# Mutating a minibinder against an HTH arsR-type domain-containing protein from Microbacterium sp. TPD7012

Target sequence: MTTTRDQGPESSQLAVYFEPRVSSPTMSKHAVSQPNEDRGREGKLQLELSEIVQTLGIPLLRLRILMAVRNAPYSTGTELMRHVECCRSALHNHLRILEAGGFVVHDVRHVDWSDKPVRVYAAISERCEDAAWALFDAVAGE

Starting binder, the first template: SKEAAYIAAFYVMFILAPDLFNRVLNGEVEDDPSLSPRDRRRLERFKEAFERLRPDFEEFLRRNQ

A model of the two together, with the target as the first chain:
Amino acid sequence: MTTTRDQGPESSQLAVYFEPRVSSPTMSKHAVSQPNEDRGREGKLQLELSEIVQTLGIPLLRLRILMAVRNAPYSTGTELMRHVECCRSALHNHLRILEAGGFVVHDVRHVDWSDKPVRVYAAISERCEDAAWALFDAVAGE
Amino acid sequence: SKEAAYIAAFYVMFILAPDLFNRVLNGEVEDDPSLSPRDRRRLERFKEAFERLRPDFEEFLRRNQ
Repeated sequence: MTTTRDQGPESSQLAVYFEPRVSSPTMSKHAVSQPNEDRGREGKLQLELSEIVQTLGIPLLRLRILMAVRNAPYSTGTELMRHVECCRSALHNHLRILEAGGFVVHDVRHVDWSDKPVRVYAAISERCEDAAWALFDAVAGE
Repeated sequence: SKEAAYIAAFYVMFILAPDLFNRVLNGEVEDDPSLSPRDRRRLERFKEAFERLRPDFEEFLRRNQ
């Protein structure tokens, strides 16, 4: 018996908390037998990321970039592009907005692999948490 | 819709404040003595709303990974 199937991925807080005991997935995987009725049956709450963006006006790529900065402090822009899989112009644009909002700051460091100083980025955790709470409070009607 | 707004807020909290999100799900933050009364009230409201919509949020994450 393999050890406890430690699926503890590095972003595991997501997987751990998201792994409720989904006990009967057997039928739902291919439950396309009645697409018309079943669409209404789920109550139209199956959301796509695009709908979330429209609802709150928050670009999901910007959130993913902020998450990458939080998870890997002092990453360079090149490293962030790899983590998020976006082009440099998109990364730069969102980082500029995040810096203007006070969520991210940059620093300039000398590294052995570059003739010029490089920019590294860090998130301001207190600002991020305050914003998350402000959004939740607004949604909850507080 | 209101539910969509909640799902969005849960996702933003998941991204911006993962330590807090994890503690709420584990039930650990409610007993944290370092929490201010305001923060405790917000956590309780968050937990209550999240538990109501947990299946929908989990499906959202599954579909959008």

All structures and outcomes here are computed, without experimental confirmation.

## Y6S and F60M

Problem: What happens when the binder trades aromatic rings for serine in helix 1 and methionine in helix 3?

Solution: The mutant ranks worse. Y6 lies against target F136, V139 and A140, whereas serine finds no lasting partner. Of F60's target partners, L47, L49 and I52, methionine keeps only L49. The binder shifts, and either loss of hydrophobic coverage could be responsible.

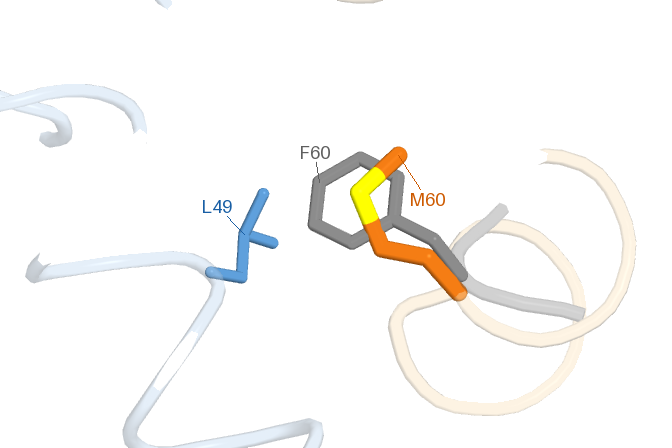
F60M near target L49, with the old binder overlaid on the new pose; close-ups show old side chains gray, new ones orange and target residues blue. In every panel, a dashed line is a polar contact in that particular model; the description keeps to bonds found in a majority of the models.

## I15Q and R42W

Problem: How does the binder fare with glutamine in helix 1 and tryptophan in helix 3?

Solution: It ranks far worse and cannot be placed reliably. In the template, I15 meets target L63 and M67, a nonpolar surface that probably suits glutamine poorly. R42 rests on target W133 and forms a salt bridge with D137, which tryptophan cannot do.

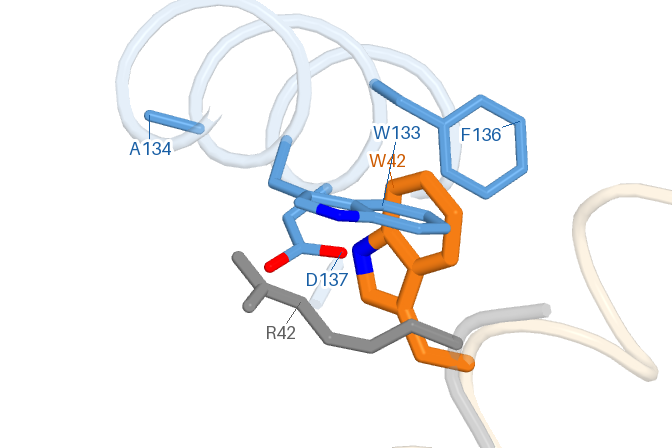
R42W overlaid on the template's pose, near target W133, F136 and D137.

## L25F and L53F

Problem: What follows when leucines in helices 2 and 3 become phenylalanines?

Solution: The modelled interface deteriorates. L25 has no regular target contact, L53 only grazes target L45, and neither new ring finds a partner. The effect may be indirect, since the binder moves and its Y11 leaves target L63.

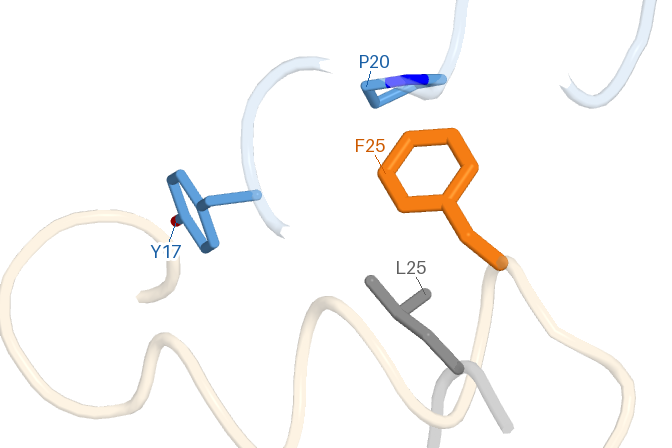
L25F with target Y17 and P20.

## Y6R

Problem: Can arginine stand in for the tyrosine in helix 1?

Solution: The mutation is expected to reduce affinity sharply. Arginine keeps target V139 but loses F136 and A140, and in the shifted pose binder M13 and F46 leave target W133. Together with the serine mutant, this suggests that the hydrophobic patch favors a broad ring.

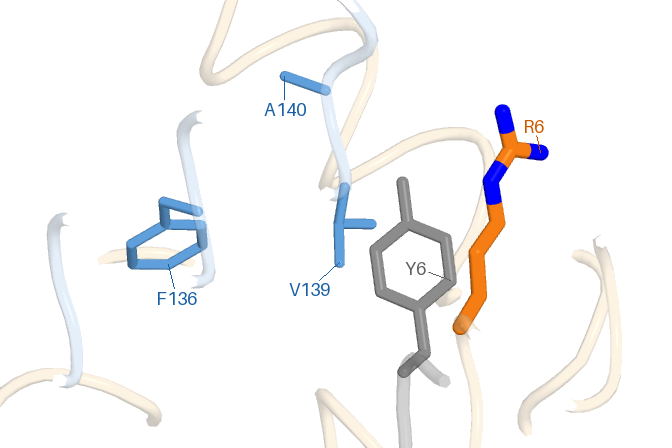
Y6R with target F136, V139 and A140.

## A17L and R42K

Problem: What do a loop leucine and a helix 3 lysine do?

Solution: They are computed to be highly unfavorable, leaving no dependable pose. A17 sits against target E129, where leucine may be too bulky. Lysine retains R42's charge but may not reproduce its fit against target W133 and D137.

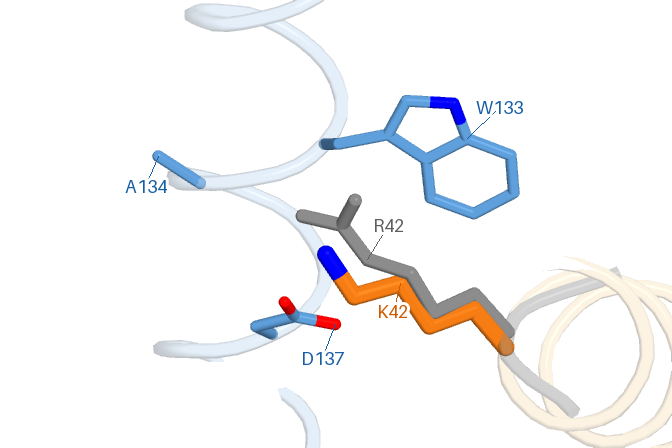
R42K overlaid on the template's pose, near target W133 and D137.

## A5K and L20D

Problem: What is the effect of adding charges in helices 1 and 2?

Solution: The mutant ranks better and becomes the template. A5 touches only target V139, while lysine's long hydrocarbon stem also reaches T55 and L56. D20 preserves leucine's contact with target W133 and adds a hydrogen bond to it. As the binder shifts, its I15 backbone also hydrogen-bonds to target R70. Either mutation could account for the gain.

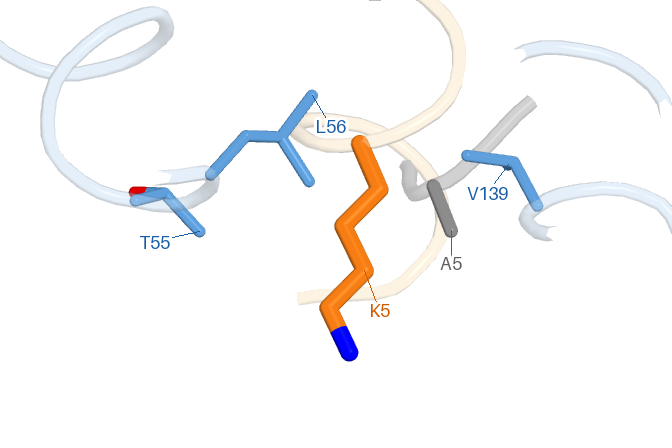
A5K with target T55, L56 and V139.

## V12I

Problem: How does one extra carbon at this helix 1 position play out?

Solution: It is expected to hurt. Both side chains contact target A132 and L135, but the binder shifts: its A8 loses target L56 while its A9 gains V139. The site may already be filled by valine.

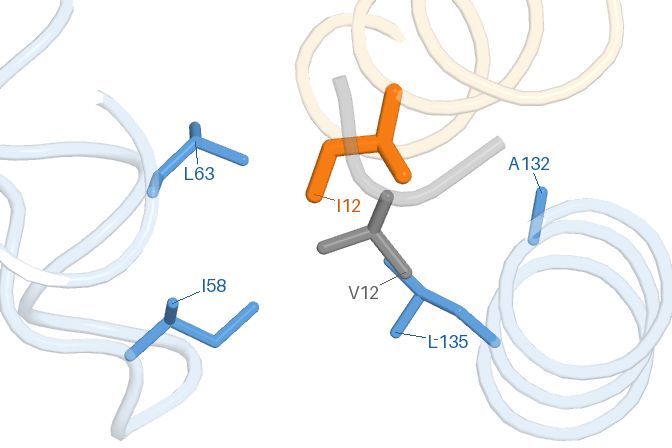
V12I with target I58, L63, A132 and L135.

## R45Y and F60D

Problem: What happens with tyrosine and aspartate in helix 3?

Solution: The modelled interface deteriorates severely. Tyrosine still touches target A140 but loses R45's hydrogen bond to that backbone and its contact with F136. Aspartate gives up F60's hold on target L49 and I52 and merely brushes E48. An acid probably suits this nonpolar patch poorly.

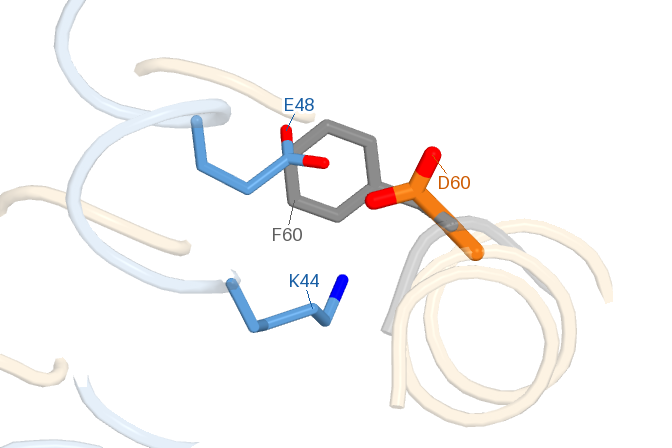
F60D near target K44 and E48, with the old binder overlaid on the new pose.

## F14K and I15L

Problem: How do lysine and leucine fare side by side in helix 1?

Solution: The modelled interface improves, and both mutations join the template. K14 drops phenylalanine's contact with target F18, while L15 retains target L63, M67 and the backbone hydrogen bond to R70. The binder resettles, with its R45 leaving target F136 and A140 for a salt bridge to D137, and its N64 hydrogen-bonding to the target L47 backbone. These new polar contacts may explain the gain.

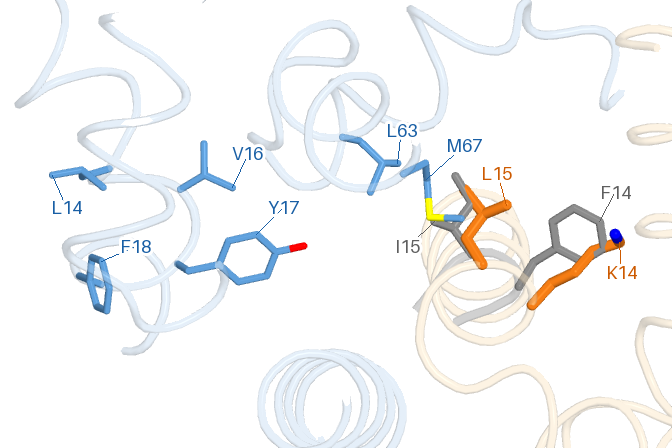
I15L and F14K with target Y17, F18, L63 and M67.

## P18V and R42M

Problem: What comes of valine in helix 2 and methionine in helix 3?

Solution: The mutant ranks far worse. Valine loses P18's light touch on target R70. Methionine extends R42's contact from target W133 to F136 and D137, but the pose changes. Binder R45 loses its salt bridge and binder D20 approaches the like-charged target E129, which may outweigh the added contacts.

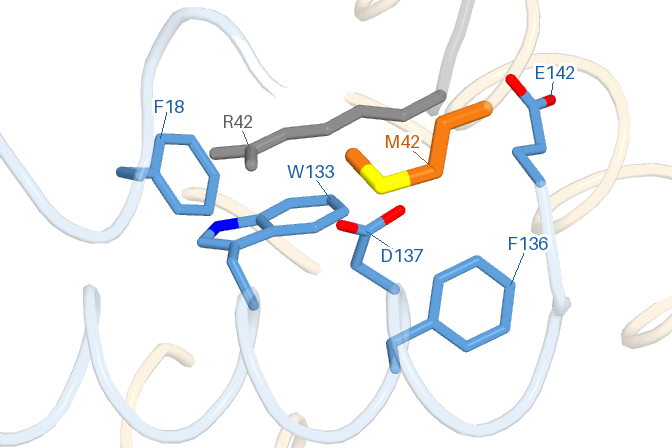
R42M near target W133, F136 and D137, with the old binder overlaid on the new pose.

## K2A and R42F

Problem: What if basic residues in helices 1 and 3 become alanine and phenylalanine?

Solution: The pair is expected to hurt greatly, and no reliable pose emerges. K2 only skims target V139, A140 and E142, while R42 lies on W133. All four replacements of R42 accompany steep declines, suggesting that arginine matters, though none is tested alone.

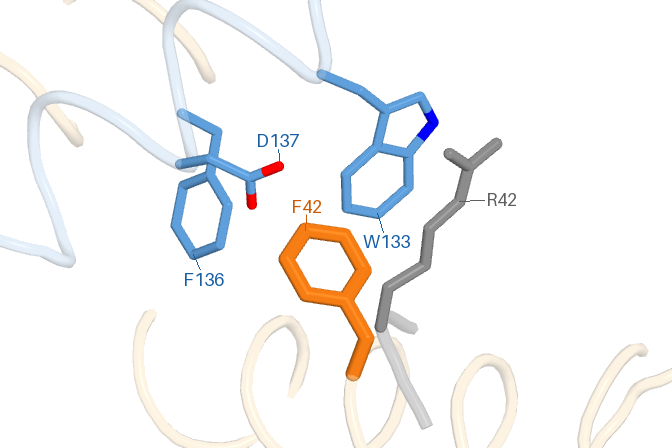
R42F overlaid on the template's pose, near target W133, F136 and D137.

## A8G

Problem: What does removing a methyl group from helix 1 do?

Solution: It is expected to enhance affinity, and G8 enters the template. Alanine presses against target I52 and L56, which glycine scarcely reaches, and binder E3 gains target L45. Less bulk may let the helix sit more comfortably, although the contacts do not clearly explain the gain.

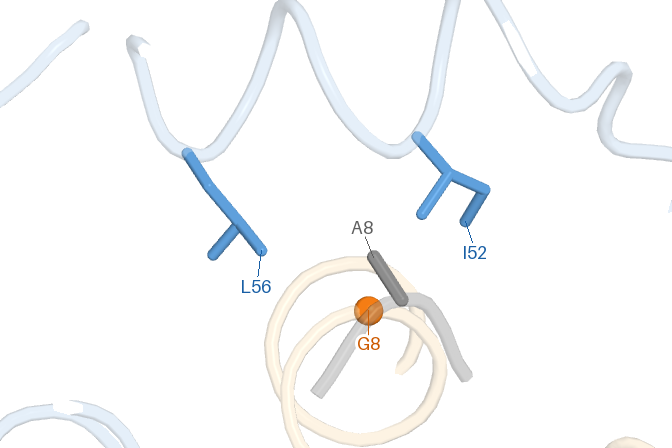
A8G with target I52 and L56.

## L16V and A49Y

Problem: How does the binder respond to a smaller residue in helix 1 and a larger one in helix 3?

Solution: It ranks far worse. Valine keeps L16's target partners, L66 and C128, but tyrosine loses A49's contact with target F136, perhaps for lack of room. The binder shifts, and target E142 trades its bonds to binder K2 and K5 for a salt bridge with R45.

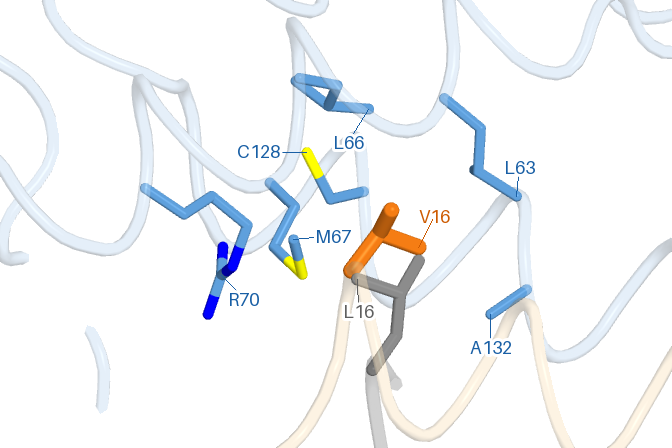
L16V with target L66, R70 and C128.

## D20N and R63G

Problem: What follows from neutralizing charges in helices 2 and 3?

Solution: The change is computed to be unfavorable. N20 still touches target W133 but lacks the hydrogen bond, possibly because an amide is a weaker acceptor than a carboxylate. Glycine loses R63's contact with target Q46 and may loosen the helix.

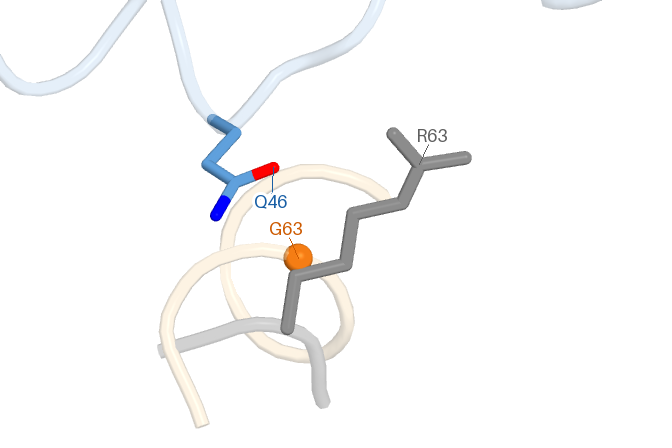
R63G with target Q46.

## Y11F and L16M

Problem: How do two conservative substitutions in helix 1 fare?

Solution: The modelled interface deteriorates markedly. F11 keeps target L49, and M16 keeps L66 and C128, so the local contacts offer little explanation. Farther away, binder K2 and K5 lose their bonds to target E142.

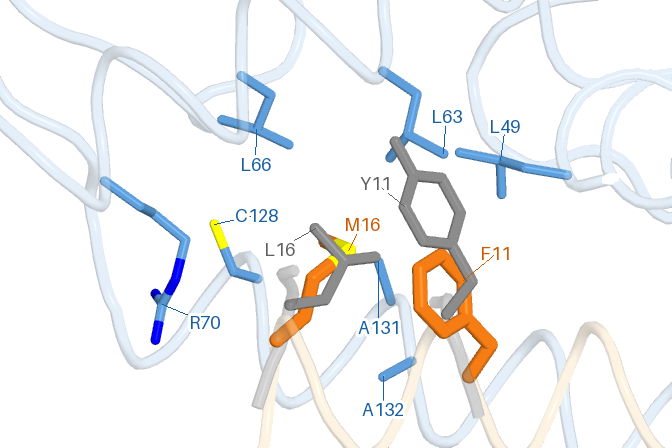
L16M and Y11F with target L49, L66 and C128.

## A9G and A17H

Problem: What happens with glycine in helix 1 and histidine in the following loop?

Solution: The mutant ranks far worse. A9 nestles against target L135 and F136, whereas glycine only grazes L56 and L135. Histidine adds target W133 to A17's contact with E129, but binder D19 nears that acidic E129, and binder K2 and K5 release target E142. Lost packing and charge repulsion may both contribute.

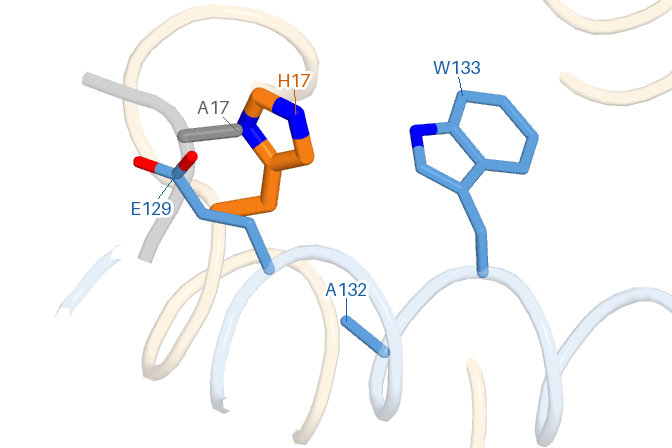
A17H with target E129, A132 and W133.

## F10V and A17V

Problem: What do valines do in helix 1 and the loop?

Solution: They are expected to reduce affinity. V10 loses phenylalanine's contact with target F136, while V17 keeps E129 and adds W133. The missing ring may be responsible, but every larger residue tried at binder position 17 also accompanies a decline.

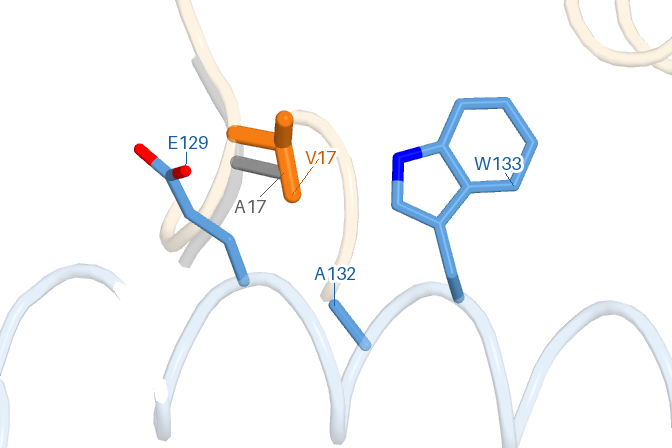
A17V with target E129, A132 and W133.

## S1A and P18Q

Problem: What is the effect of alanine at the N-terminus and glutamine in helix 2?

Solution: The mutant ranks worse. Alanine loses S1's faint contact with target L45, and glutamine loses P18's contact with R70. Valine loses R70 too, so proline's rigid ring may help position the start of this helix.

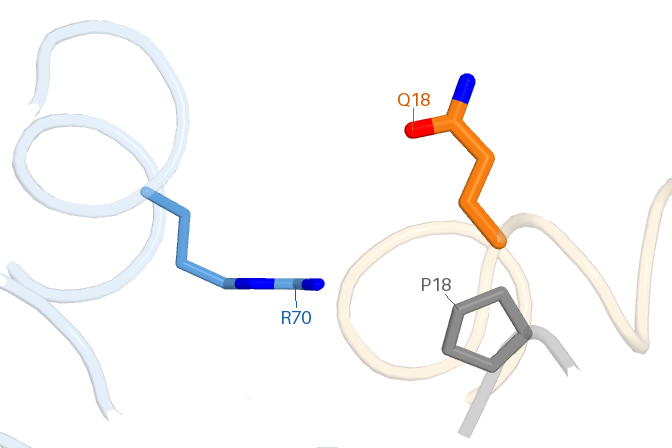
P18Q with target R70.

## What this target wants from a binder

The best design carries A5K, A8G, F14K, I15L and L20D. It ranks far better than the start, with a confidently predicted interface.

Final sequence: SKEAKYIGAFYVMKLLAPDDFNRVLNGEVEDDPSLSPRDRRRLERFKEAFERLRPDFEEFLRRNQ

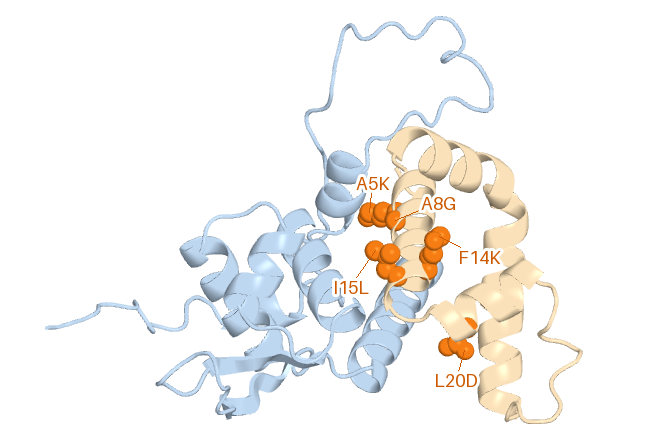
The final complex, with the target pale blue, the binder pale orange and side chains that differ from the start as orange spheres.

The predictions favor a closely fitted, hydrophobic face on helix 1. Binder Y6 and F10 set rings against target F136, A9 and the compact V12 meet L135, and L15 and L16 cover L63, M67, L66 and C128. Glycine is favored over alanine at binder position 8. In helix 3, the aromatic F60 covers target L47, L49 and I52.

Target W133 is surrounded by binder M13, D20, R42, L43 and F46, with aspartate supplying a hydrogen bond. Charged residues complete the interface, as binder K5 pairs with target E142 and binder R45 with D137.

The predictions argue against removing the binder's rings at 6, 10 and 60, enlarging 12, 17 or 49, and replacing L16, P18 or R42. Only Y6R, V12I and A8G are tested alone, so the other preferences are inferred from paired mutations.